User: The target is a beta-lactamase-inhibitor-like PepSY-like domain-containing protein from Chitinophagaceae, possibly a single domain of it: MELKPTYGIGDFKFGMKAADVIAKLGKPDKMYEDEEDENELIYQYNKSKLKFTFYQDHDGKLGYITCSNPTLTYQGKSVIQAPVEVVINEVFGNIQDWQEEDYNSFTTYISEKQWLVINAEYDEVTDIELGVPVKNDEEYDWR

The starting binder is a nanobody: DVQLVESGGGLVQPGGSLRLSCAASESLRSLLMLAWYRQGPGEQRELVAVIKLGNKRYYADSVKGRFTISRDNAKNMVYLLMSNLRPEDTAVYYCNRGKDGPWGQGTQVTVSS

Where does it sit?

Model: It lies across the target's strands and adjoining loops, where acidic residues accompany aromatic and aliphatic ones. All structures and binding outcomes here are computed predictions, not measurements. Numbering is sequential along each chain, not an antibody scheme, and each trial mutates the best design so far, the parent.

User: Do E26→R, R29→P and L32→M together weaken or strengthen predicted binding?

Model: They weaken it in the prediction. In CDR1, R26 turns a like-charge encounter with target D137 into a salt bridge, and M32 stays against target I110 and W115. However, P29 forfeits salt bridges to target D37, E40 and D57, a plausible cost that this trial cannot isolate.

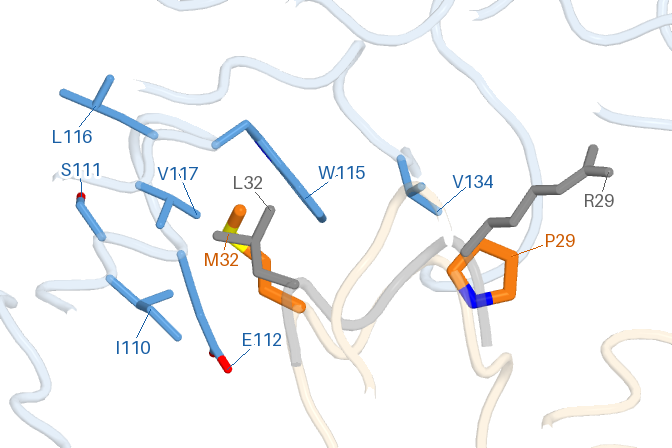
Binder L32→M and R29→P near target I110, W115 and V134, with old side chains gray, new ones orange and target residues blue. In every panel, a dashed line is a polar contact in that particular model; the description keeps to bonds found in a majority of the models.

User: Tighter or looser after L32→F alone?

Model: Looser, as modelled. Phenylalanine keeps leucine's contacts with target I110, W115 and V117 and also reaches E112. This hydrophobic patch may suit leucine's shape better than a larger ring.

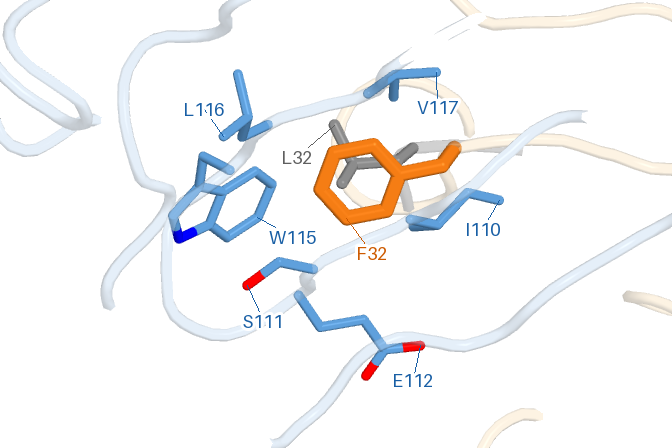
Binder L32→F beside target I110, E112, W115 and V117.

User: Say we put M33→V into the binder. Gain, loss or no real change?

Model: A predicted loss. This CDR1 methionine rests against target E101 and I110, while valine touches only I110, suggesting that reach matters.

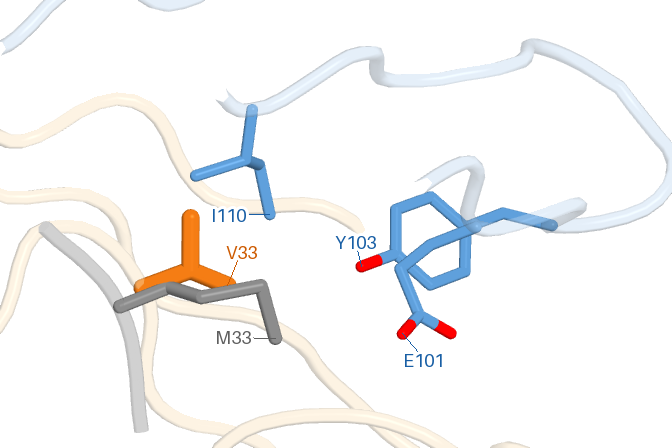
Binder M33→V with target E101, Y103 and I110.

User: Is a variant with E26→F, N55→D and R97→G worse at binding than the parent?

Model: Yes, it is predicted to be far worse. F26 only grazes target D137. In CDR2, D55 trades a hydrogen bond to target D34 for a salt bridge to target K51, and in CDR3, G97 gives up the bridge to target E112. Each mutation's share is unresolved.

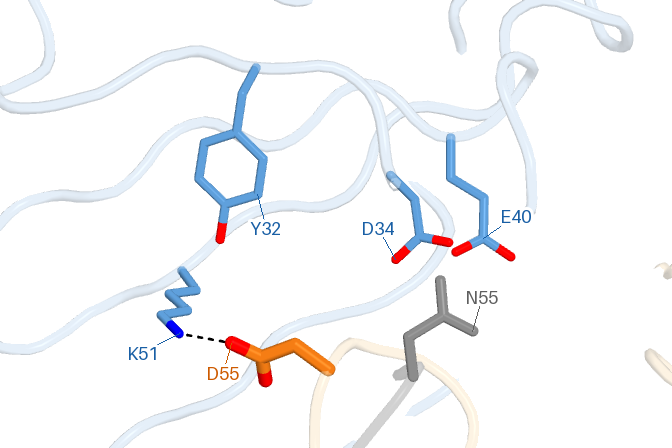
Binder N55→D among target Y32, D34, E40 and K51.

User: Is binding diminished by L53→I?

Model: No, predicted binding is essentially undiminished. Both isomers lean on target Y64 from CDR2, so their branching seems unimportant. The parent keeps leucine.

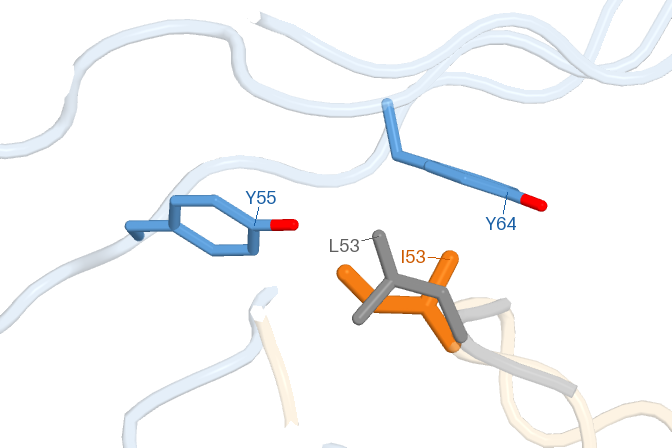
Binder L53→I next to target Y55 and Y64.

User: Is it true that L31→F would leave binding unaffected?

Model: No, predicted binding rises sharply, and this becomes the parent. Neither side chain at this CDR1 position holds a steady target contact. Nearby, binder R29 settles against target E40 and binder S30 leaves target V134, which hardly explains the gain. Phenylalanine might help shape the loop, but that is conjecture.

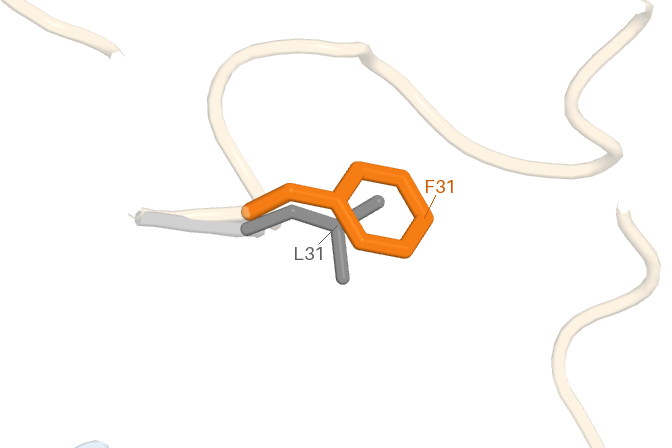
Binder L31→F, with no target residue close enough to draw.

User: Does I51→K weaken or strengthen binding?

Model: It greatly weakens computed binding. Either residue at this CDR2 position merely brushes target E36, but binder N55 loses its hydrogen bond to target D34. Isoleucine here usually faces a nanobody's core, so a charge could unsettle the loop.

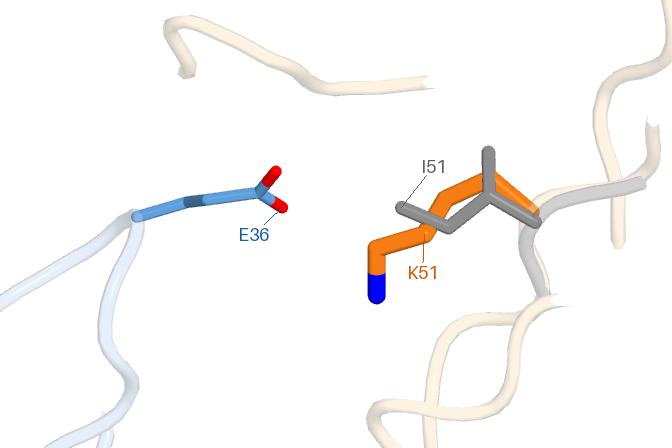
Binder I51→K near target E36.

User: Tighter or looser after V50→E, K56→Y and K99→A?

Model: Much looser in the prediction. In CDR2, E50 adds a hydrogen bond to target Y103, while Y56 exchanges a salt bridge with target D127 for contact with E129. In CDR3, A99 retains the backbone hydrogen bond to target E101 but loses the packing there. Removing two positive charges and adding a negative one probably suits this acidic surface poorly.

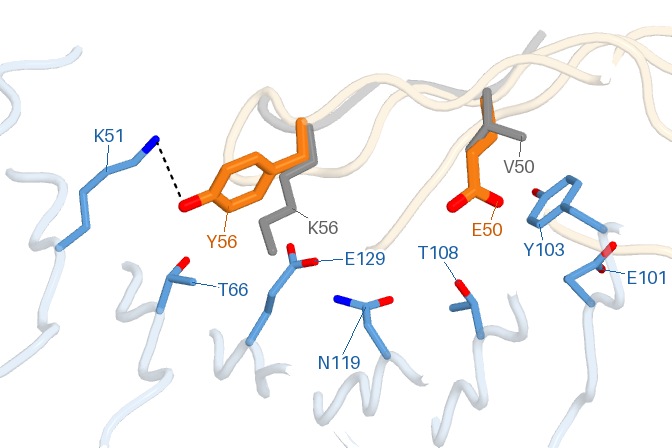
Binder K56→Y and V50→E with target E101, Y103 and E129.

User: Suppose we introduce K52→T, L53→R and K56→R. Gain, loss or no real change?

Model: A predicted gain, and all three CDR2 mutations join L31→F in the parent. K52 had hydrogen bonds to target T108 and N119 and a salt bridge to E129, whereas T52 simply hydrogen-bonds to E129. R53 stays against target Y64, adding a bridge to E40 and a hydrogen bond to Y55. R56 keeps the bridge to target D127, adds one to E121 and hydrogen-bonds to T126. Arginine's broad charged tip can engage several partners, though this trial alone credits no single mutation.

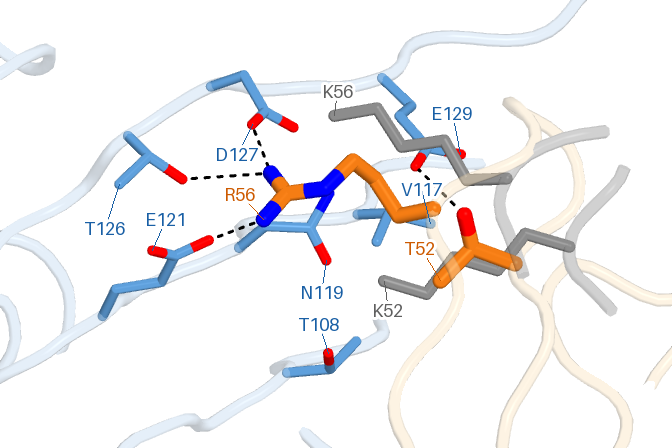
Binder K52→T and K56→R facing target T108, N119, E121, T126, D127 and E129.

User: Is the L32→P variant worse at binding than this parent?

Model: Yes, far worse as modelled. Proline still touches target I110 and W115 and picks up E112, but lets go of Y64 and V117. It probably covers the patch poorly, and its rigid backbone may distort CDR1.

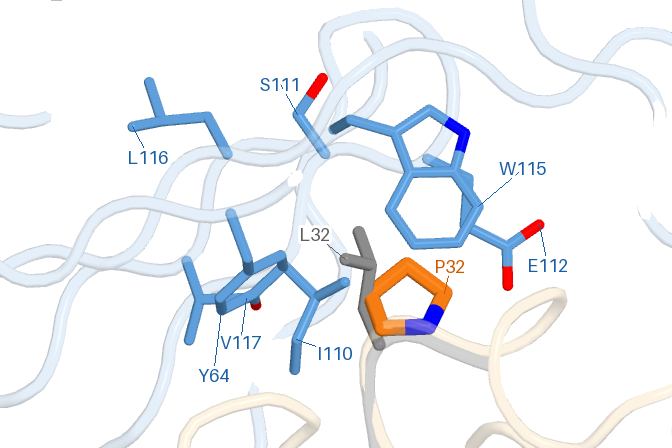
Binder L32→P beside target Y64, I110, W115 and V117.

User: Is binding diminished by the reversion R53→L?

Model: No, it is expected to stay about level. Leucine retains contact with target Y64 while losing arginine's links to E40 and Y55. The earlier gain therefore probably comes from K52→T, K56→R or both, although new contacts, including binder R71 with target D34, may compensate here. The parent keeps R53.

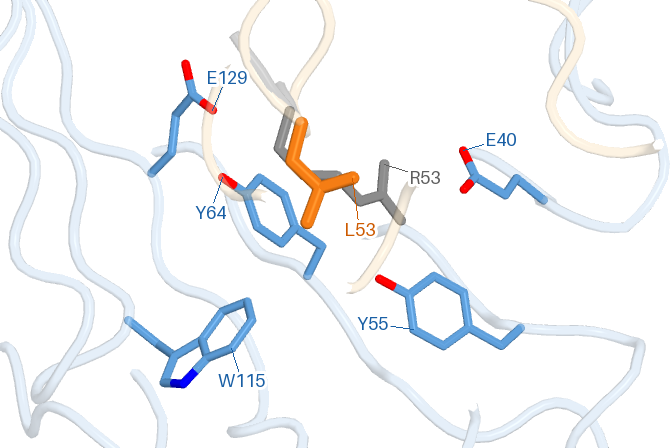
Binder R53→L near target E40, Y55 and Y64.

User: Would M33→N leave binding unaffected?

Model: No, predicted binding drops. Like valine, asparagine touches target I110 but misses E101, and binder K99 also stops packing against that glutamate. Both a polar and a nonpolar replacement fall short, pointing to methionine's length.

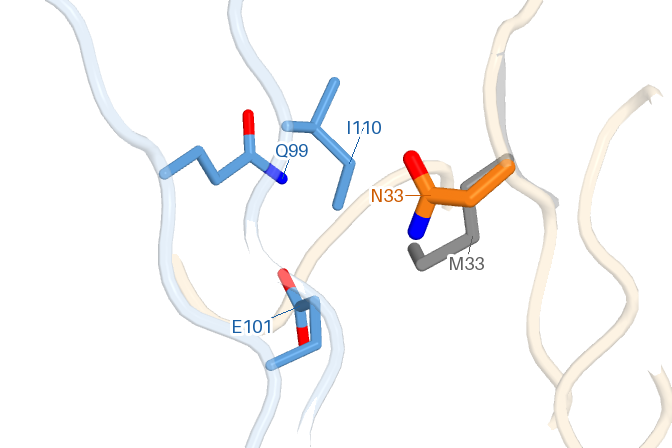
Binder M33→N with target Q99, E101 and I110.

User: Do M33→V, R53→L and Y58→G weaken or strengthen binding?

Model: They weaken modelled binding. V33 loses target E101, L53 loses target E40 and Y55, and G58 in CDR2 scarcely reaches target F106, where tyrosine rested. M33→V was unfavorable alone and R53→L neutral, so valine is a likely contributor, while glycine's part is unknown.

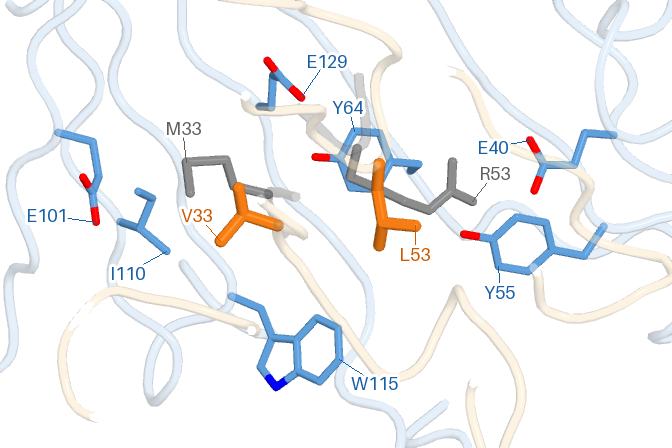
Binder R53→L and M33→V with target E40, Y55, Y64, E101 and I110.

User: Tighter or looser after R29→E?

Model: Far looser, by prediction. Arginine's salt bridges to target D37, E40 and D57 vanish. Glutamate hydrogen-bonds to target Y140 but puts a negative charge near D57, apparently turning attraction into repulsion.

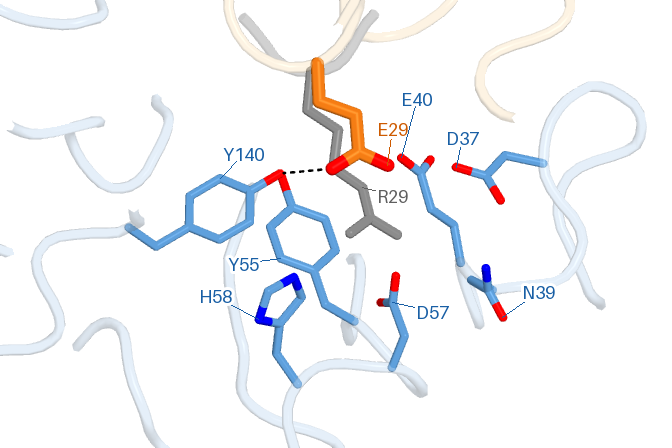
Binder R29→E among target D37, E40, Y55, D57 and Y140.

User: Say we make Y58→T. Gain, loss or no real change?

Model: No real change is predicted. Threonine still lies against target F106, so the aromatic ring seems dispensable. The parent keeps tyrosine.

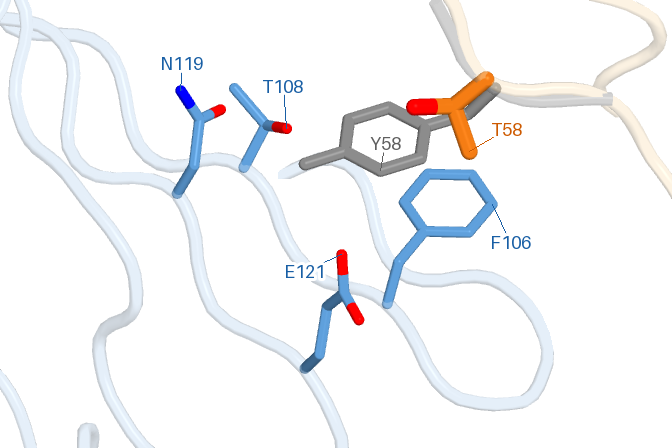
Binder Y58→T beside target F106, T108, N119 and E121.

User: Is a variant with L32→Y, Y58→D and G98→E worse at binding than the parent?

Model: Yes, its computed binding is much worse. Binder Y32 loses target Y64, and E98 in CDR3 finds no stable partner where glycine skimmed target E101. D58 gains hydrogen bonds to target N104 and S105. Bulk at position 32 and added negative charge may outweigh those bonds, but their effects cannot be separated.

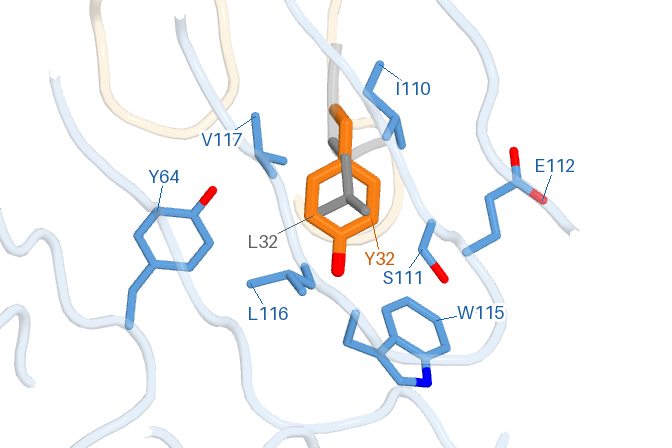
Binder L32→Y near target Y64, I110, W115 and V117.

User: Which design is best overall?

Model: The one carrying L31→F, K52→T, L53→R and K56→R, which has a confidently modelled interface and is predicted to bind far better than the start: DVQLVESGGGLVQPGGSLRLSCAASESLRSFLMLAWYRQGPGEQRELVAVITRGNRRYYADSVKGRFTISRDNAKNMVYLLMSNLRPEDTAVYYCNRGKDGPWGQGTQVTVSS

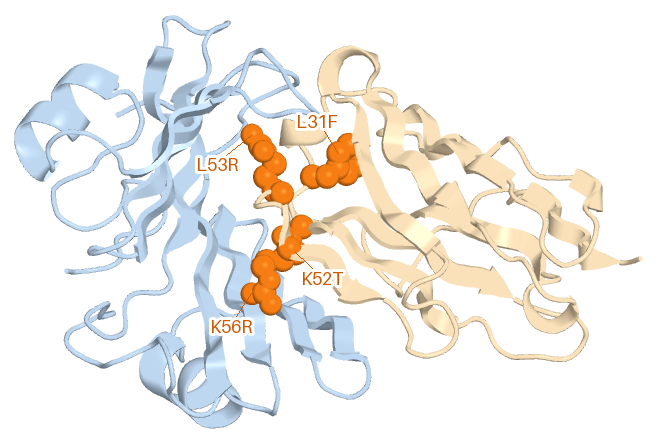
The final complex, with the target pale blue, the binder pale orange and side chains that differ from the start as orange spheres.

User: What does this target want from a binder?

Model: The predictions favor positive charges at its acidic clusters and well-fitted hydrophobic side chains between them. In CDR1, that means arginine at 29 for target D37, E40 and D57, leucine at 32 for target Y64, I110, W115 and V117, and methionine at 33 spanning target E101 and I110. In CDR2, they favor threonine at 52 together with arginine at 56, facing target E129, E121 and D127. Binder F31 and I51 are preferred despite having little or no direct contact, while position 53 tolerates leucine, isoleucine or arginine, and 58 tyrosine or threonine.

They disfavor reversing the charge at binder position 29, phenylalanine or proline at 32, shorter side chains at 33, lysine at 51, and combinations that make the binding face more negative.